The starting design was a 72-residue helical minibinder, modelled against an S-protein homolog from Citrus. All structures and binding effects here were computed, not measured in a lab.

Target: MCSGLRFKTHEVKECIRNDIGFGIDLTVHCRSDDDDLGVHDILYGGVYSFSFKPNIFGATHFYCSFSWQNAEKSFDIYKDERDYSRCEDCSWRVTEHYLCVSATDSLASPETCYDWNGKFYL

Starting design: QALQQALRQLEQQSRQHNQRSRQRLRQRFKGKEKSPKYRAFKAQVEDAERYNRRRVERARAELRYRQRRQQQ

Backbone model:
Amino acid sequence: MCSGLRFKTHEVKECIRNDIGFGIDLTVHCRSDDDDLGVHDILYGGVYSFSFKPNIFGATHFYCSFSWQNAEKSFDIYKDERDYSRCEDCSWRVTEHYLCVSATDSLASPETCYDWNGKFYL
Amino acid sequence: QALQQALRQLEQQSRQHNQRSRQRLRQRFKGKEKSPKYRAFKAQVEDAERYNRRRVERARAELRYRQRRQQQ
Repeated sequence: MCSGLRFKTHEVKECIRNDIGFGIDLTVHCRSDDDDLGVHDILYGGVYSFSFKPNIFGATHFYCSFSWQNAEKSFDIYKDERDYSRCEDCSWRVTEHYLCVSATDSLASPETCYDWNGKFYL
Repeated sequence: QALQQALRQLEQQSRQHNQRSRQRLRQRFKGKEKSPKYRAFKAQVEDAERYNRRRVERARAELRYRQRRQQQ
């Protein structure tokens, strides 16, 4: 699904996996200036994905809200200054405390992790 | 020994989650198996099953690797 080969595209695919915890559903709502992608419920271990082409002015921005149980958080799942040329298939793993992105949907692959404030998480 | 116990717990939690997810699919969508909502939820159940399987397989591989290094 999120770890397939892709050729000859400028399209970015964002994949969001719920890694909060067993039995905990994750609700995600992503929006840009141009699009409202709607509300999606993701069960633990499940994935929600969407695709877009970054605009030619370099101002593409997807802002997402995340909620589970009594928690509500937000995070920029894509913004050009951070994510330009990172990956064509960007796999995010969402946990209670941090979000990690990699170019594959593999548990063994290197990840870059951020806390919910957008700071590097180590 | 702690790694073996953690692996058994992960295997049990994964089986229980997969079973509960399939039960939710059957109960919530009985008679509605052609609806878009059914197909979307079923796809998530299948994604979760694959994810849990990979987690278990990785944990098993890590245990085997550590056991071989201890024997050498």

Helix 1 rested L10, Q13 and H17 on target F22, while R24 made a salt bridge with target D25. Helix 2 ran along target residues 41–45 and reached target L107. Mutated positions always belong to the binder, and each variant was compared with the parent sequence, the best design up to then.

## Variant 1: A48T+R55Q

The predicted consequence of A48T+R55Q was much weaker binding. A48 had sat against target G45, backbone hydrogen-bonded to backbone, and R55 had hydrogen-bonded to target Y44. No reliable pose emerged. Branched threonine may have crowded that close approach, though neither mutation was isolated.

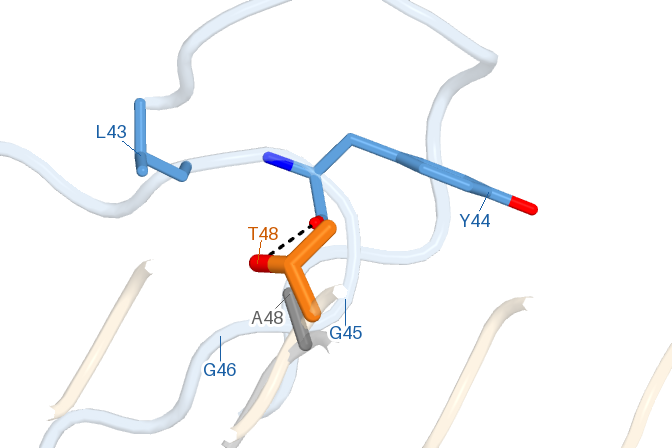
A48T (old side chain gray, new orange) beside target L43, Y44, G45 and G46 (blue). Throughout, dashed lines are the polar contacts of just the one model drawn; some don't hold up in repeat predictions, and the text doesn't count them.

## Variant 2: Y51F+R55E

With Y51F+R55E, predicted affinity fell sharply. Y51 had lain against target R17, D19, G45 and L107, hydrogen-bonding to D19. Phenylalanine removed the hydroxyl, while glutamate reversed the charge beside target Y44. With the placement uncertain, blame stayed unassigned.

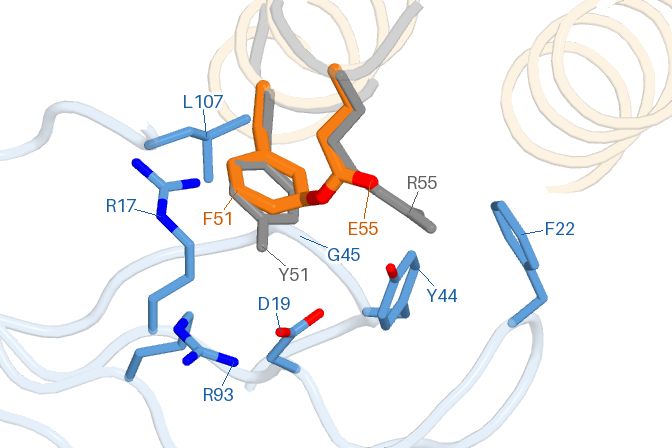
Y51F+R55E overlaid on the parent pose, near target R17, D19 and Y44.

## Variant 3: R24K+R55Y

Take R24K+R55Y, which badly hurt modelled binding and gave no trustworthy pose. Lysine kept the charge but may have paired less well with target D25, and tyrosine put a rigid ring where arginine had reached target Y44.

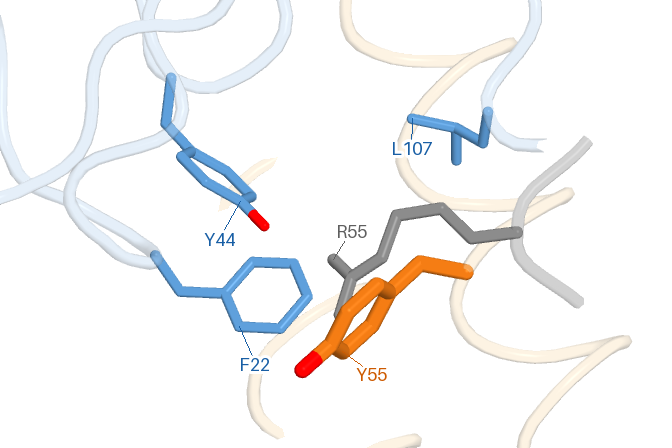
R55Y near target F22, Y44 and L107.

## Variant 4: Q44W+R58F

Q44W+R58F greatly weakened predicted binding. Q44 had hydrogen-bonded to the backbone of target D41 and L43, and R58 to that of target L107. The aromatic replacements probably could not reproduce those bonds, and no dependable pose was found.

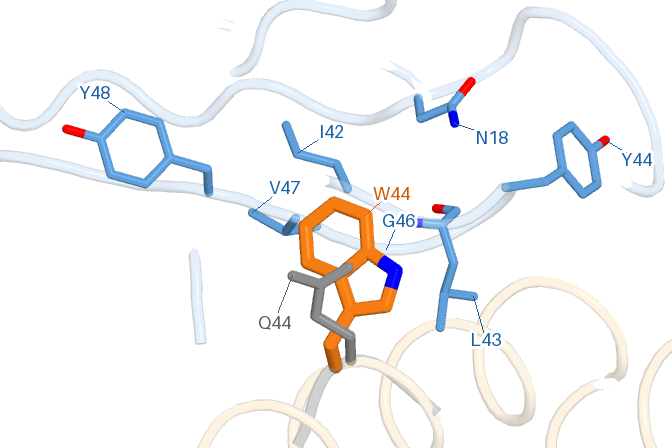
Q44W overlaid on the parent pose, near target I42, L43 and V47.

## Variant 5: Q13F+R24N

When the binder carried Q13F+R24N, its computed affinity dropped steeply and its placement became uncertain. Phenylalanine might have suited target F22, which Q13 had touched, but short, neutral asparagine could not keep the salt bridge to target D25.

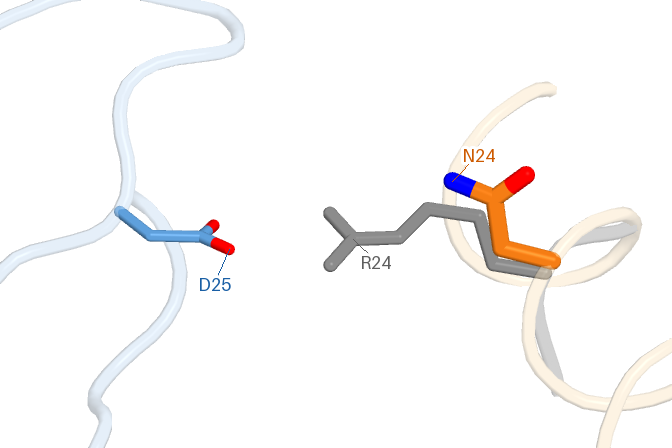
R24N overlaid on the parent pose, near target D25.

## Variant 6: Q13D+Y51L

Consider Q13D+Y51L, which hurt predicted binding severely, leaving no credible pose. Aspartate brought a short, charged group to target F22, and leucine removed the ring over target G45. Either could have spoiled the packing.

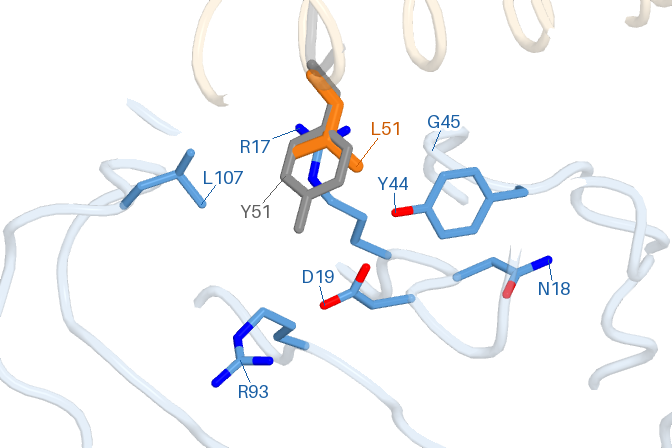
Y51L overlaid on the parent pose, near target R17, D19, G45 and L107.

## Variant 7: Q13R+R54F

The modelled result of Q13R+R54F was stronger binding. R13 still lay against target F22. R54 had formed a salt bridge and hydrogen bond with target D105, but sat near the like charge of target R17. F54 instead packed against target L107 and A108.

Relieved repulsion and nonpolar packing may explain the gain, though R13 could have contributed. It came despite H17 losing its hydrogen bond to the target Y44 backbone and R58 leaving target L107. This became the parent sequence.

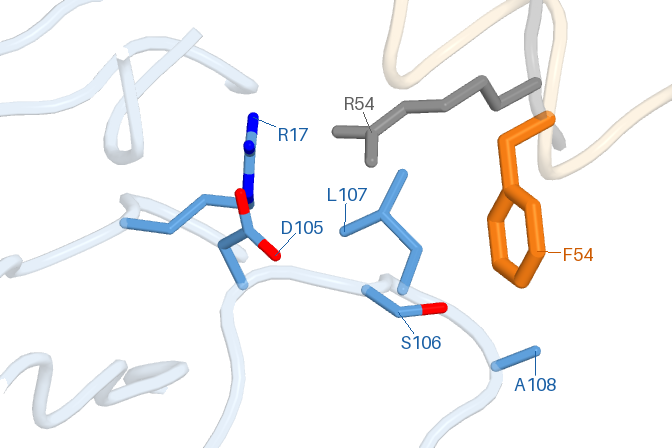
R54F near target R17, D105, L107 and A108.

## Variant 8: D47Q+Y51F

With D47Q+Y51F, expected affinity fell a long way. D47 had touched target M1 and V47, and Y51 had still hydrogen-bonded to target D19. The pair removed both a charge and a hydroxyl, and no reliable pose remained to show which mattered.

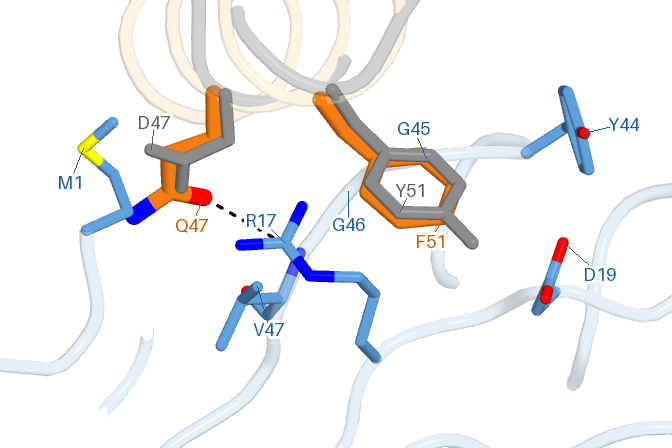
D47Q+Y51F near target M1, R17, D19 and V47.

## Variant 9: L3Q+D47Q

Now for L3Q+D47Q, which hurt predicted binding. Position 3 had no stable target contact before or after. Q47 traded packing against target M1 and V47 for a hydrogen bond to the latter's backbone, and F54 slipped off target A108. The new bond apparently did not repay those losses.

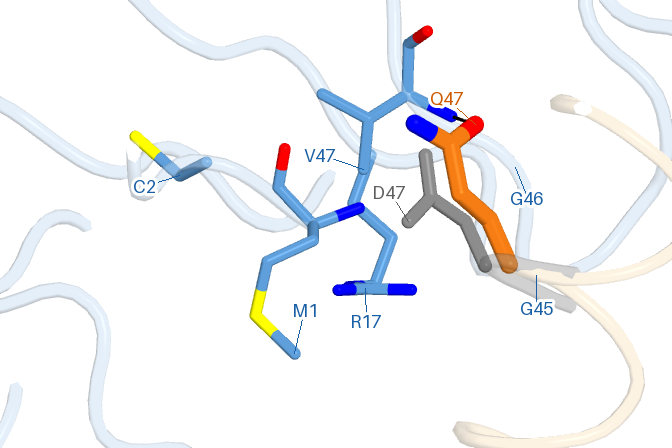
D47Q near target M1, R17 and V47.

## Variant 10: H17Y+V45Y

H17Y+V45Y left predicted binding far weaker, with no convincing pose. H17 had nestled against target F22 and Y44, whereas V45 had only grazed target L43. Either larger side chain may have crowded the interface.

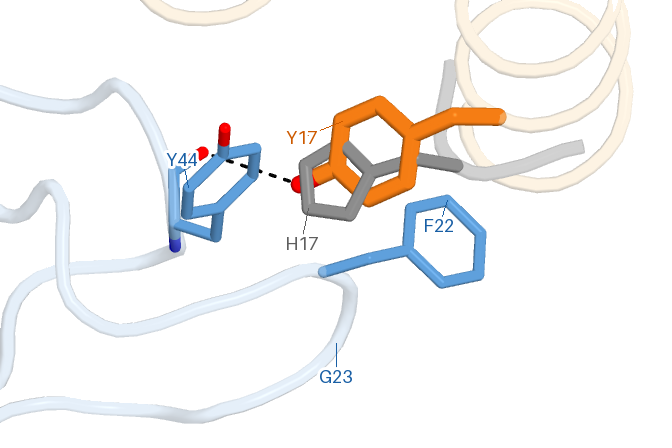
H17Y near target F22, G23 and Y44.

## Variant 11: L3Q+R55N

Given L3Q+R55N, the binder's computed affinity rose. Position 3 again made no lasting contact. R55 had packed against target F22 and hydrogen-bonded to target Y44, but N55 merely brushed Y44, and F54 lost target A108. These contacts did not explain the gain, but they showed that R55 was dispensable. Both mutations entered the parent sequence.

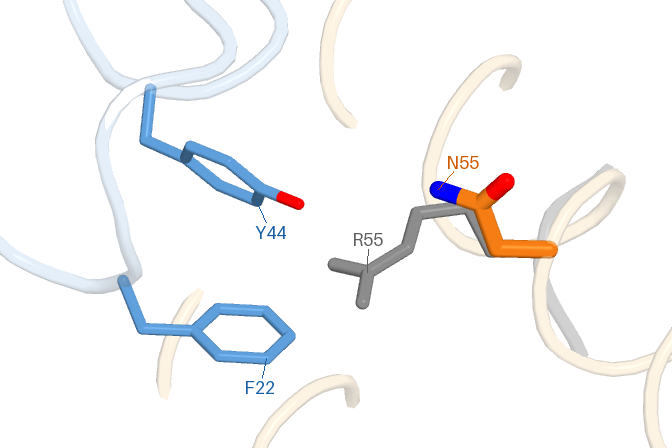
R55N near target F22 and Y44.

## Variant 12: S14F+D47L

Take S14F+D47L, which did major harm to modelled binding. S14 had just reached target F22, and D47 had rested on target V47. Both replacements were larger and nonpolar, and may have fitted poorly, but no dependable pose was available to check.

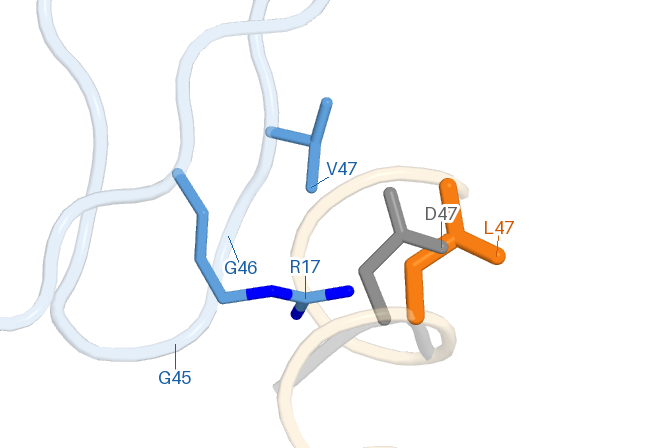
D47L overlaid on the parent pose, near target R17, G46 and V47.

## Variant 13: R50Q+Y51F

The predicted consequence of R50Q+Y51F was stronger binding. Position 50 only skimmed target L107 either way. F51 gave up the hydrogen bond to target D19, kept its packing against target R17, D19, Y44, G45 and L107, and added target R93. The D47 backbone gained a hydrogen bond to target R17, and F54 regained target A108.

Y51F had appeared in two poor variants, so its effect seemed to depend on the accompanying sequence. Removing a positive charge at position 50 may have helped near the target's arginines. Both mutations joined the parent sequence.

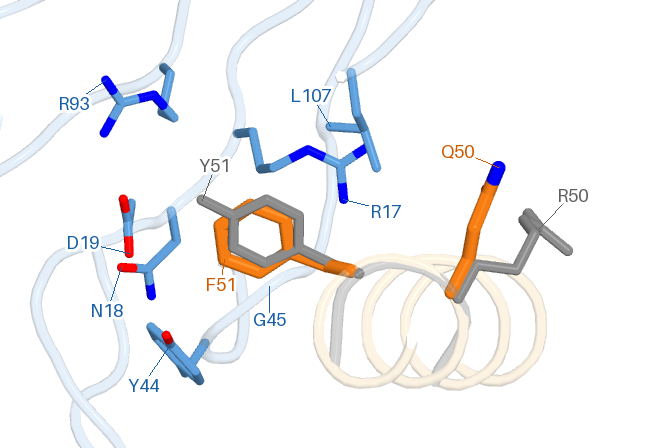
R50Q+Y51F near target R17, D19, R93 and L107.

## Variant 14: R13N+Q44V

With R13N+Q44V, predicted affinity plunged and the pose became unreliable. Asparagine offered target F22 less surface than arginine had, and valine's side chain could not hydrogen-bond to the backbone of target D41 and L43.

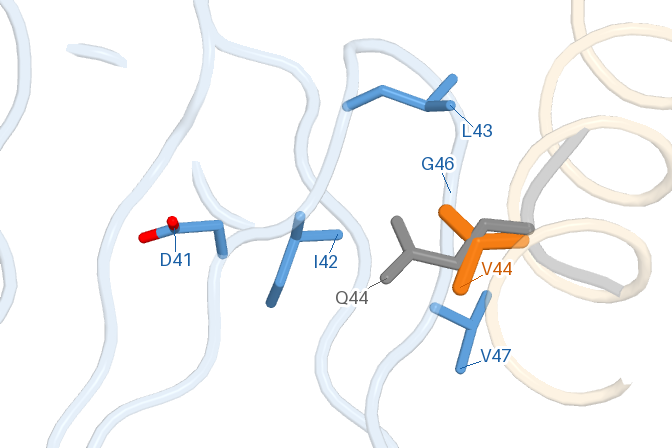
Q44V overlaid on the parent pose, near target D41, I42 and L43.

## Variant 15: R13K+Q44S

Consider R13K+Q44S, which also hurt computed binding badly, with no trustworthy placement. Lysine preserved the charge beside target F22, and serine was still polar but probably too short to replace glutamine's bonds to the target backbone.

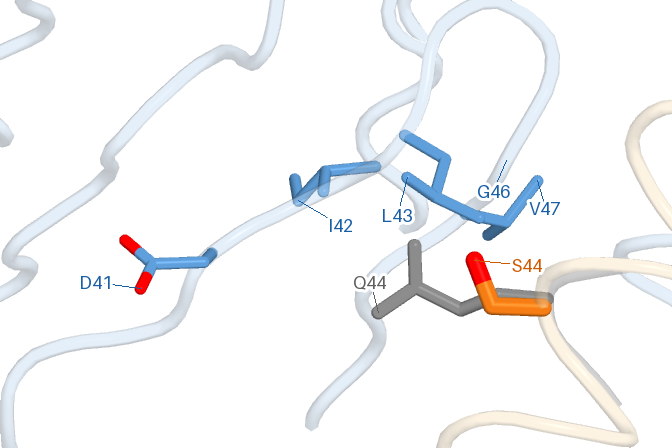
Q44S near target D41, I42 and L43.

## Variant 16: R24H+D47E

R24H+D47E greatly weakened predicted binding and yielded no credible pose. Histidine, shorter and mostly neutral, probably lost the salt bridge to target D25. Glutamate kept the charge but lengthened a side chain lying against target G46 and V47.

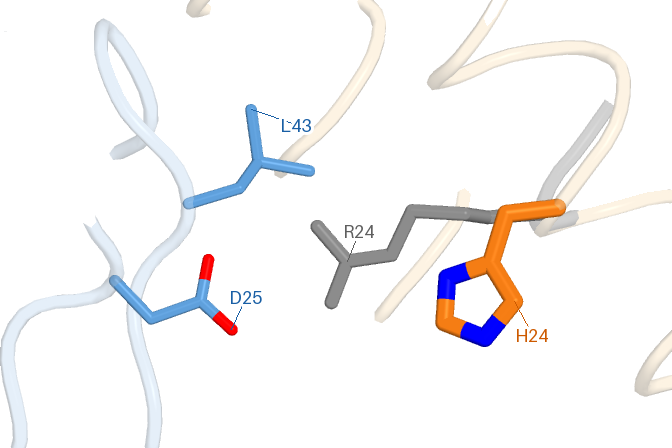
R24H overlaid on the parent pose, near target D25 and L43.

## What this target wants

The best design was variant 13, carrying L3Q+Q13R+R50Q+Y51F+R54F+R55N. It had a confidently modelled interface and was predicted to bind far better than the start.

Final design: QAQQQALRQLEQRSRQHNQRSRQRLRQRFKGKEKSPKYRAFKAQVEDAEQFNRFNVERARAELRYRQRRQQQ

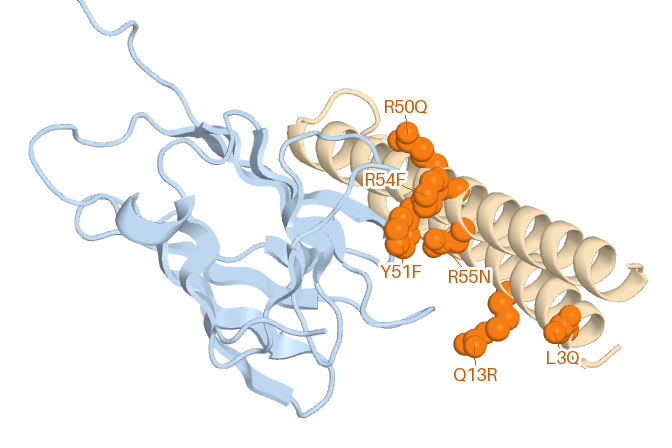
The final complex, with the target pale blue, the binder pale orange and the changed side chains as orange spheres.

Mutations came in pairs, so individual preferences remain inferences. On helix 1, the predictions favored L10, R13, S14 and H17 packed around target F22, with arginine at 24 for target D25.

On helix 2, they favored F41 against target L43, glutamine at 44 to bond with the target backbone, aspartate at 47, and small alanine at 48 against target G45. They also favored phenylalanine at 51 over target G45 and its surroundings, phenylalanine at 54 on target L107 and A108, and neutral amides at 50 and 55.

The predictions argued against replacing R24, Q44 or D47, even conservatively, and against adding bulk at 14, 17 or 48. Every variant that did so fared worse.